Side-chain variants of a minibinder against a DNA repair methyltransferase

The site on the methylated-DNA--protein-cysteine methyltransferase of Peptoniphilus posed a mixed chemical problem. Flexible, positively charged side chains stood beside methionines and a tyrosine, while several glycines left stretches of backbone exposed. A binder had to accommodate charge, nonpolar surface and bare peptide groups within one patch.

Target sequence: MSNYDYLETTLGLMEIICEDESLIGLKLVSEKIHRECENKTSKKVKSQIKEYLNGSRKTFNIPIKLTGTDFQKKVYEETLKIPYGSTKTYGGIASSIGNPKSMRSVGMALGKNPIWIIIPCHRVIGKDKKLTGFAGGIDKKLSLLKLENPEIEIKE

Starting minibinder, 63 residues: SEEEYAEFPNPTPDDIEFMVRLRNQGQAEAFLSLSRDFDDPVEKRFFANLAARGEEVFRRRQQ

In silico complex, binder last:
Amino acid sequence: MSNYDYLETTLGLMEIICEDESLIGLKLVSEKIHRECENKTSKKVKSQIKEYLNGSRKTFNIPIKLTGTDFQKKVYEETLKIPYGSTKTYGGIASSIGNPKSMRSVGMALGKNPIWIIIPCHRVIGKDKKLTGFAGGIDKKLSLLKLENPEIEIKE
Amino acid sequence: SEEEYAEFPNPTPDDIEFMVRLRNQGQAEAFLSLSRDFDDPVEKRFFANLAARGEEVFRRRQQ
Repeated sequence: MSNYDYLETTLGLMEIICEDESLIGLKLVSEKIHRECENKTSKKVKSQIKEYLNGSRKTFNIPIKLTGTDFQKKVYEETLKIPYGSTKTYGGIASSIGNPKSMRSVGMALGKNPIWIIIPCHRVIGKDKKLTGFAGGIDKKLSLLKLENPEIEIKE
Repeated sequence: SEEEYAEFPNPTPDDIEFMVRLRNQGQAEAFLSLSRDFDDPVEKRFFANLAARGEEVFRRRQQ
């Protein structure tokens, strides 16, 4: 059974979706369309996202449940391994899942990331350190990368 | 070529729905920038088709 909760942030309004006390969704939305209902997990999400955005938290301790196809879940699992302040390329993710020719499918899976920030798709960048592809917007991707590593070198 | 195109999946209806959602959020071009650094022309054609299909569906729904 799914419940919805919401968090206002400097990045925008975030919708929090939980199922059986696990986080299954975290995404930017333009409005609250569901009745919000806080639970133990969504309370943790709110506090830990606030701490992350203010720079005091580098890792999350939230029960999550990955959704999507088997391929999408493999992409998200590999993306979760990228440390705070680090990056990988789309090709690097594709190679890590054993399919180096799957960059297109990796890009699509990351665009459809169901748990924004916590599955750190912003840490996956284009070759030659180019800032490309992000469903939340390039400016938000850059903001998250600089929050994590102020000295990051990004090419236009 | 048509053979190269057949080797890679075309955008699915779910991909197109995703693209329409991004268009509604003003994020379509930011996401599509992903294709700029692909060397493979078939990959570039996939994203061109995704952009075209997404925009077509988006415009139909604005009526």

All structures, and every gain, loss or neutral effect described here, were computational estimates rather than measurements. At the start, binder helix 2 lay against target M108 and K112, helix 3 ran along the target's glycine-rich surface, and helix 4 met target R104 and M108. Each mutation was made in the binder, on the best design so far.

In trial 1, L34K was predicted to be detrimental to binding. The leucine in helix 3 had rested against target Y90 and G107, whereas the lysine variant could not be placed reliably. A charged amine probably suited this sheltered contact poorly, and the starting design was retained.

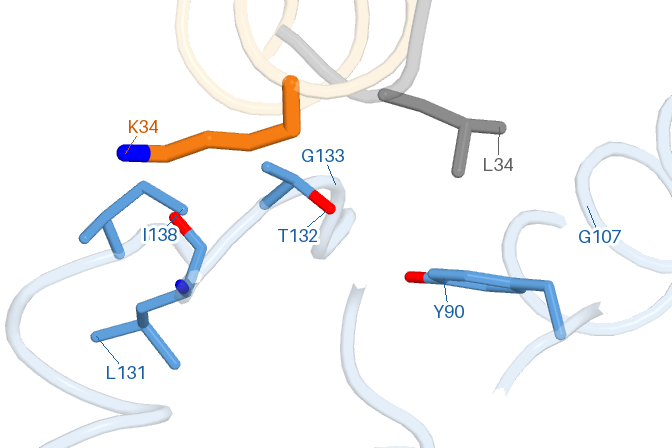
L34K laid onto the earlier design's pose, with the old side chain gray, the new one orange and target residues, including Y90 and G107, blue. Throughout, dashed lines are the polar contacts of just the one model drawn; the text follows the consensus of the predictions, so the two can differ.

Trial 2, L34I, greatly stabilized the modelled complex and became the best design so far. Isoleucine touched target Y90 and G107 just as leucine had, and binder S33 gained a contact with target T132. The position stayed nonpolar, and these small differences did not explain the size of the gain.

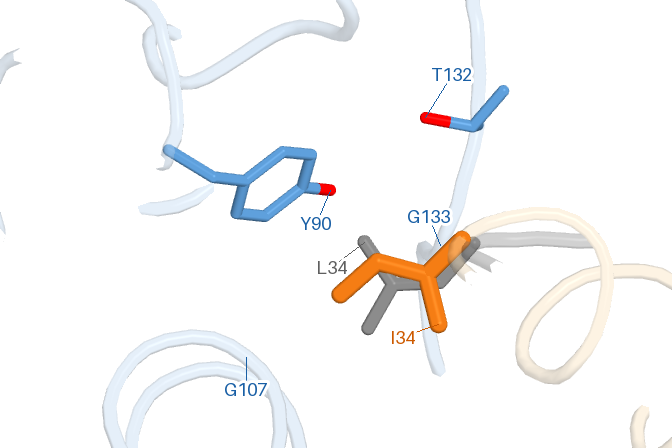
L34I beside target Y90, G107, T132 and G133.

In trial 3, the F31I variant was expected to lose much of its affinity. The phenylalanine in helix 3 had covered target G107, M108, G111 and G133, and no dependable binding arrangement emerged without it. A flat ring can lie close against glycine backbone, a fit that the smaller, branched isoleucine probably could not reproduce.

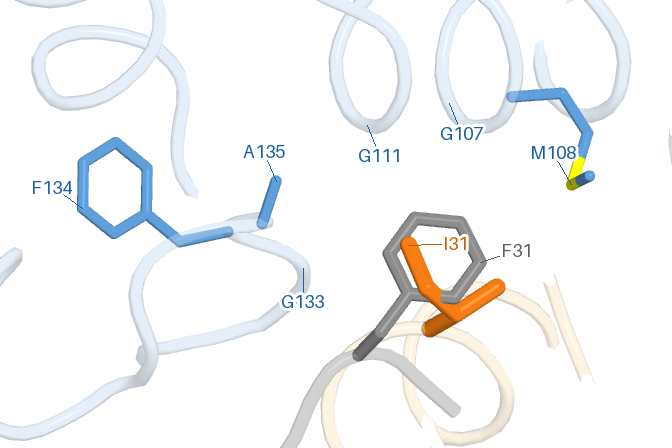
F31I with target G107, M108, G111 and G133.

The computed outcome of trial 4, F38D, was a loss of binding. This loop phenylalanine had leaned on target M103 and R104, but aspartate reached only M103. The binder shifted, making new hydrogen bonds to target G111 and R104 while losing those to G133 and G137. Adding negative charge near the arginine apparently did not replace the ring's packing.

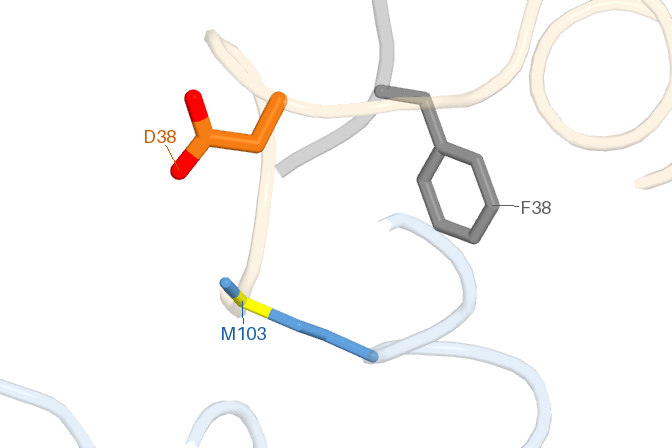
F38D near target M103, with the old binder laid onto the new pose.

In trial 5, E43D was predicted to benefit binding, and it was carried forward with L34I. Both acids in helix 4 lay against target R104 and formed a salt bridge with it. Elsewhere, binder D37 gained contact with target Y90 and a hydrogen bond to T132, while binder F31 left target G107. The shorter acid may have preserved the charge pair while letting helix 3 settle differently.

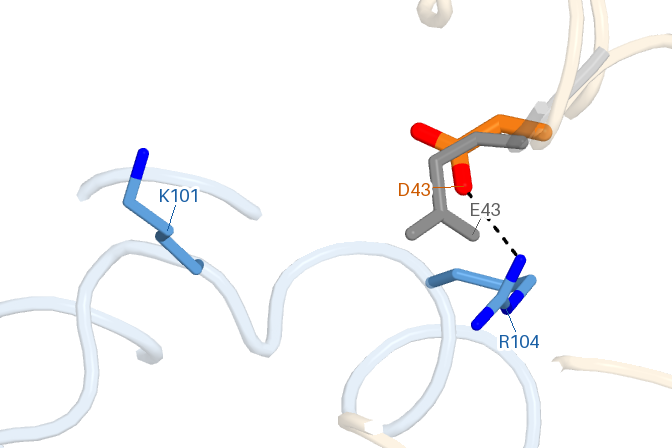
E43D beside target K101 and R104.

Trial 6, E2S, left the stability of the modelled complex about unchanged. Neither side chain at this helix 1 position held a lasting contact with the target, and glutamate was kept.

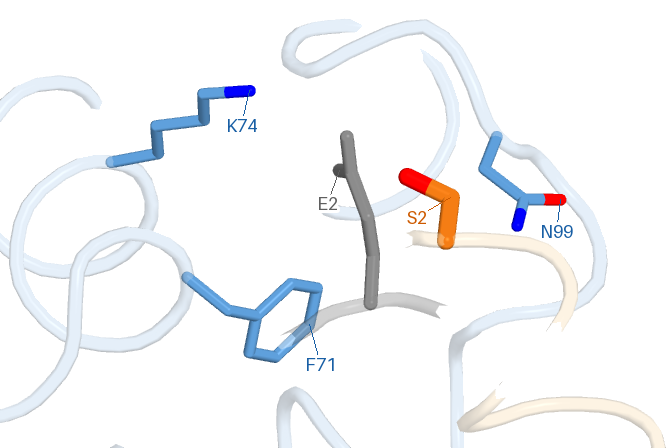
E2S with target F71, K74 and N99.

In trial 7, the D15L variant was predicted to suffer a large drop in affinity. The aspartate in helix 2 had touched target M108 and formed a salt bridge with K112. Leucine could not pair with that charge, which plausibly explained why the variant had no well-defined placement.

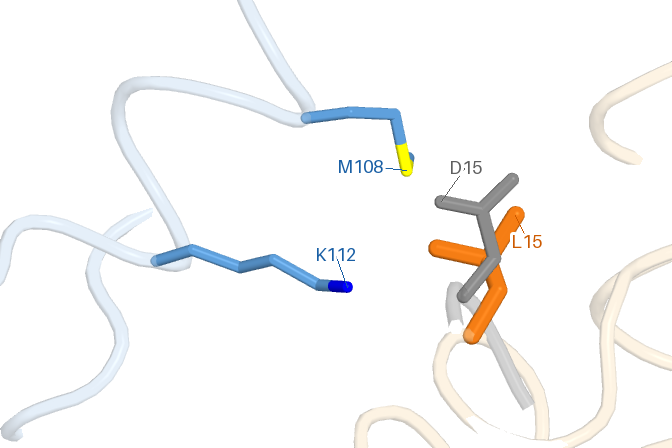
D15L beside target M108 and K112.

The outcome of trial 8, F18Y, was a predicted loss of binding. The phenylalanine in helix 2 had contacted target M108, G111 and K112. Tyrosine kept the latter two and added a hydrogen bond to the G111 backbone, but lost M108. The new bond seemingly did not repay the lost packing and the cost of taking a hydroxyl out of water.

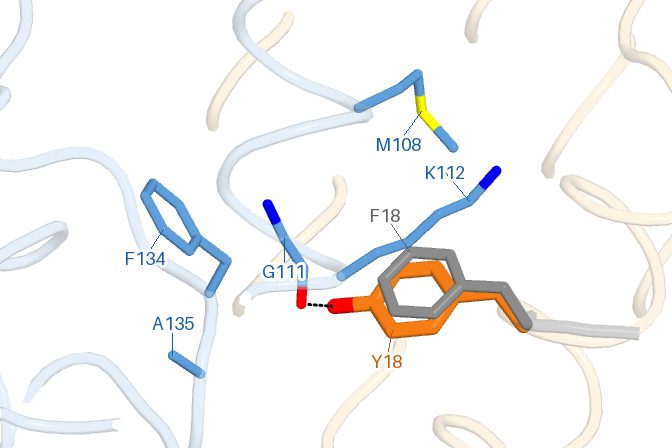
F18Y with target M108, G111 and K112.

In trial 9, F46N was computed to be strongly detrimental to binding. The ring in helix 4 had lain against target R104 and M108, whereas asparagine only grazed R104. Helix 3 contacts also rearranged, and binder S33 lost its hydrogen bond to target G133. Removing a broad nonpolar surface from two long target side chains was the likely cause.

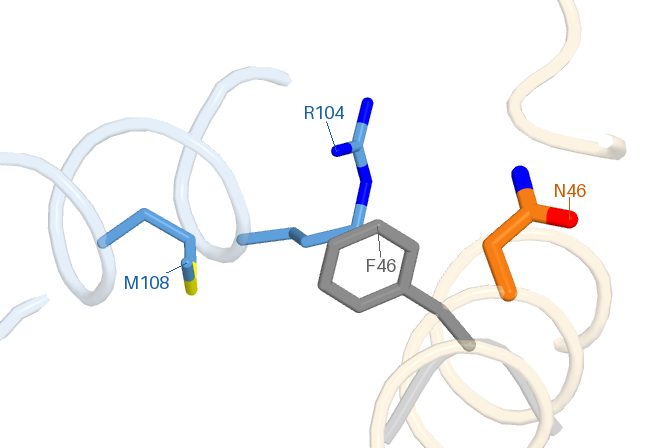
F46N beside target R104 and M108.

Trial 10, D37Q, made little difference to the predicted stability of the complex. In helix 3, glutamine kept the contacts with target Y90 and G126 but exchanged a hydrogen bond to T132 for one to the K127 backbone. One polar contact appeared to offset the other, and aspartate stayed.

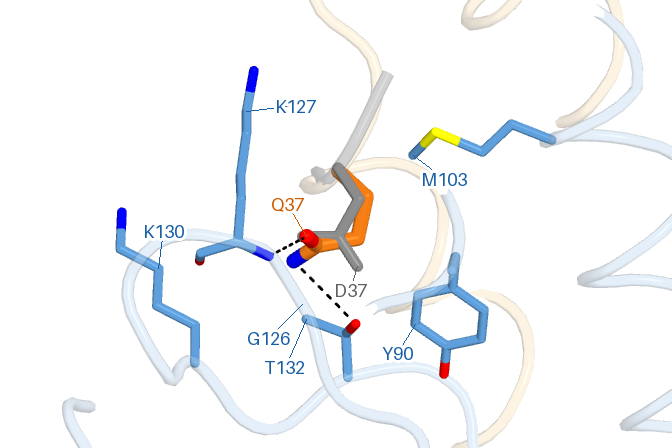
D37Q with target Y90, G126, K127 and T132.

In trial 11, the P13A variant was expected to keep about the affinity of the best design so far. Neither residue at this helix 2 position engaged the target consistently, and the mutation was not adopted.

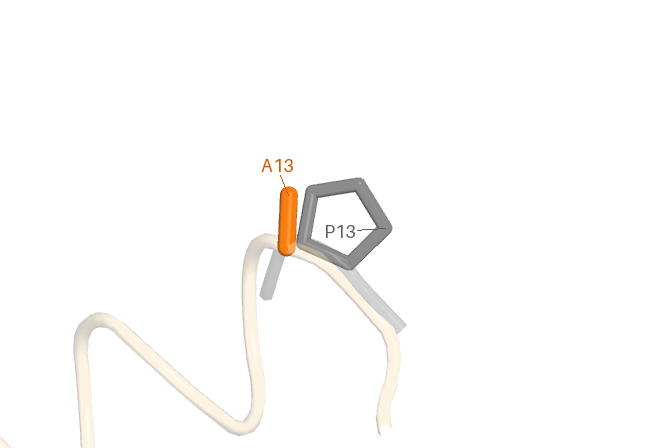
P13A, with no target residue near enough to be drawn.

The modelled outcome of trial 12, D15Q, was a large loss of binding. Glutamine still touched target M108, but the salt bridge to K112 disappeared, as did the one from neighbouring binder D14. Binder D37 also lost its contact with target Y90 and its hydrogen bond to T132. Together with D15L, this suggested that position 15 needed negative charge, and that polarity alone was insufficient.

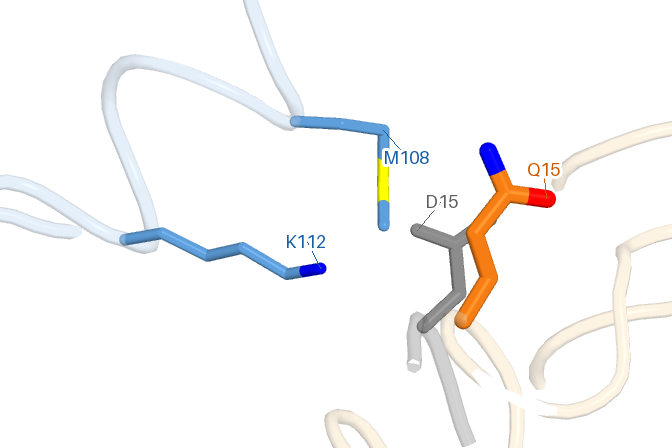
D15Q beside target M108 and K112.

In trial 13, F8S was predicted to be beneficial for binding, and it joined L34I and E43D in the best design so far. The loop phenylalanine had made no persistent target contact. With serine, the backbone at binder positions 8 and 6 hydrogen-bonded to target R104, and binder E2 bonded to target S105. Since serine acted through its backbone, the smaller side chain may simply have let this segment approach the target.

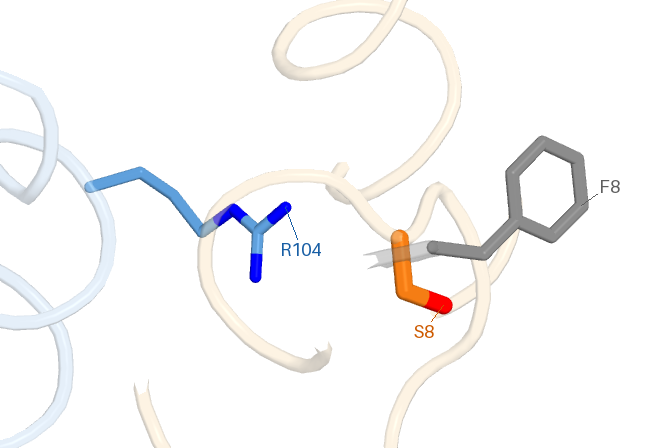
F8S near target R104.

Trial 14, Y5W, destabilized the modelled complex. The tyrosine in helix 1 had rested on target S105 and bonded through its backbone to R104. Tryptophan sustained neither contact, and binder E2 came away from target F71 and S105. The larger ring probably kept this helix from seating closely.

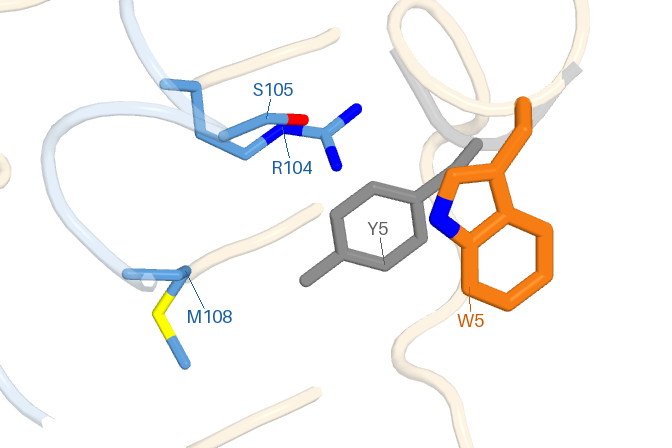
Y5W with target R104, S105 and M108.

In trial 15, the I34L variant was predicted to retain roughly the same affinity, and isoleucine was kept. Both isomers touched target Y90, G107 and G133, although binder Q27 lost target G136 in the variant. Reversing trial 2 therefore did not undo its large gain, so any preference between the isomers seemed to depend on the rest of the binder.

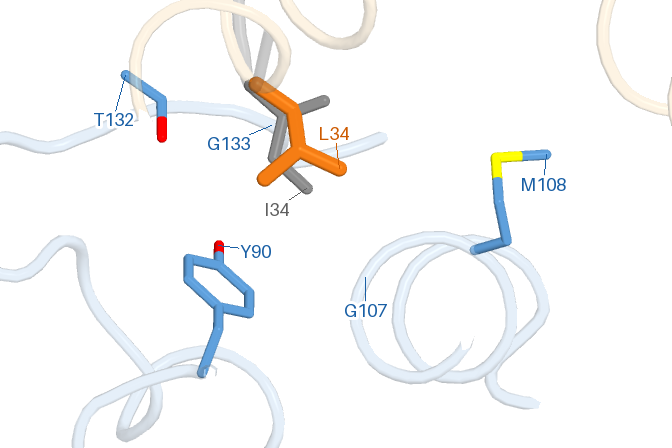
I34L beside target Y90, G107 and G133.

The outcome of trial 16, F46Q, was a large predicted loss of binding. Glutamine touched target R104 and hydrogen-bonded to it, but gave up the ring's contact with M108. Binder E2 and Y5 also lost hydrogen bonds to the target, though helix 3 gained contacts. As with F46N, an amide appeared to be a poor substitute for a ring spanning both target residues.

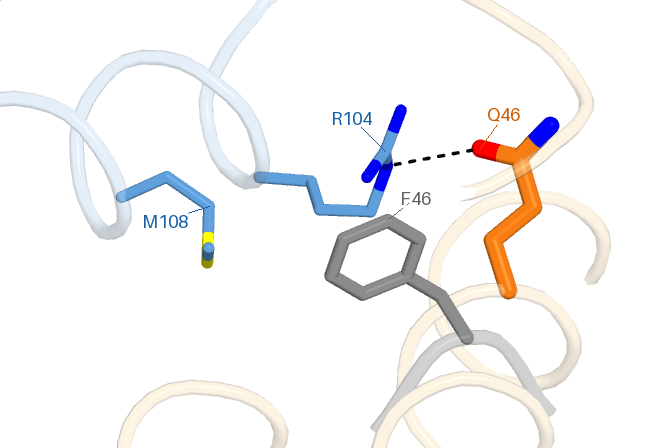
F46Q beside target R104 and M108.

In trial 17, D39E was computed to be roughly neutral for binding, and aspartate remained. Either acid in this loop formed a salt bridge with target K127, whose flexible side chain presumably accommodated the extra length.

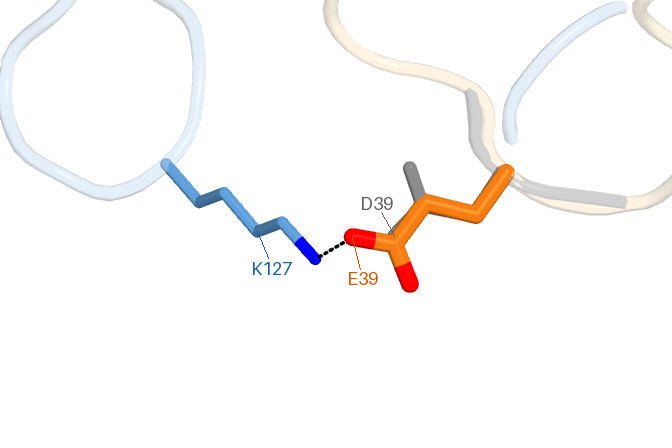
D39E near target K127.

Trial 18, D43G, destabilized the predicted complex and was set aside. Glycine lost the salt bridge to target R104 and nearly all contact with it. Both acids tried here had maintained that pairing, which pointed to the missing carboxylate, although glycine may also have loosened helix 4.

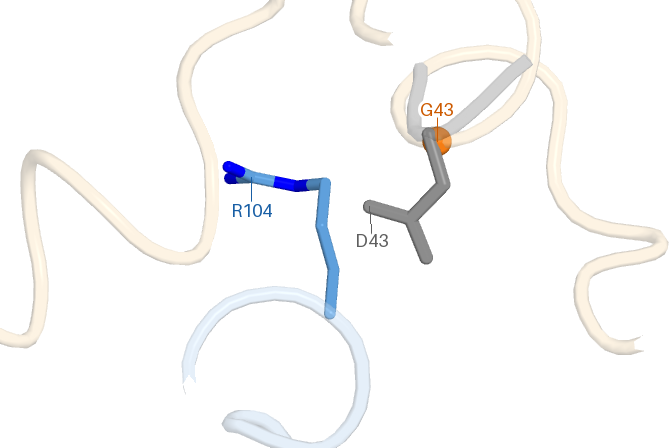
D43G near target R104.

The best design overall carried F8S, L34I and E43D. It ranked far above the start in predicted binding, and its interface was modelled with confidence.

Final sequence: SEEEYAESPNPTPDDIEFMVRLRNQGQAEAFLSISRDFDDPVDKRFFANLAARGEEVFRRRQQ

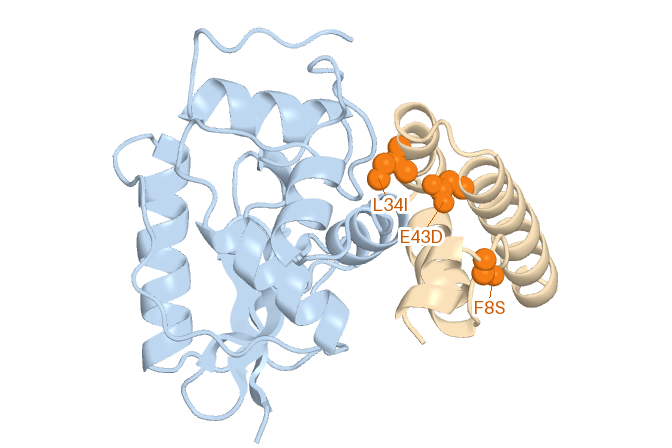
The whole final complex, with the target pale blue, the binder pale orange and the side chains that differ from the start as orange spheres.

The predictions favored a binder with a nonpolar centre, built from phenylalanines at 18 and 31 over target M108 and G111, at 38 against target M103 and R104, and at 46 across target R104 and M108. Binder position 34 suited an aliphatic residue against target Y90, with isoleucine and leucine comparable in the final design. Around this centre, the predictions favored aspartate at 15 for target K112 and an acid at 43, preferably aspartate, for target R104. Serine at 8 and tyrosine at 5 went with additional bonds from the binder backbone to that arginine.

Binder positions 37 and 39 tolerated the polar replacements tried, and position 13 accepted alanine. Position 2 accepted serine, but was tested only before it engaged the target. The changes to avoid, by these predictions, were replacing interface phenylalanines with smaller or more polar residues, even for a new hydrogen bond, putting lysine at 34, enlarging the ring at 5, and removing the negative charge at 15 or 43.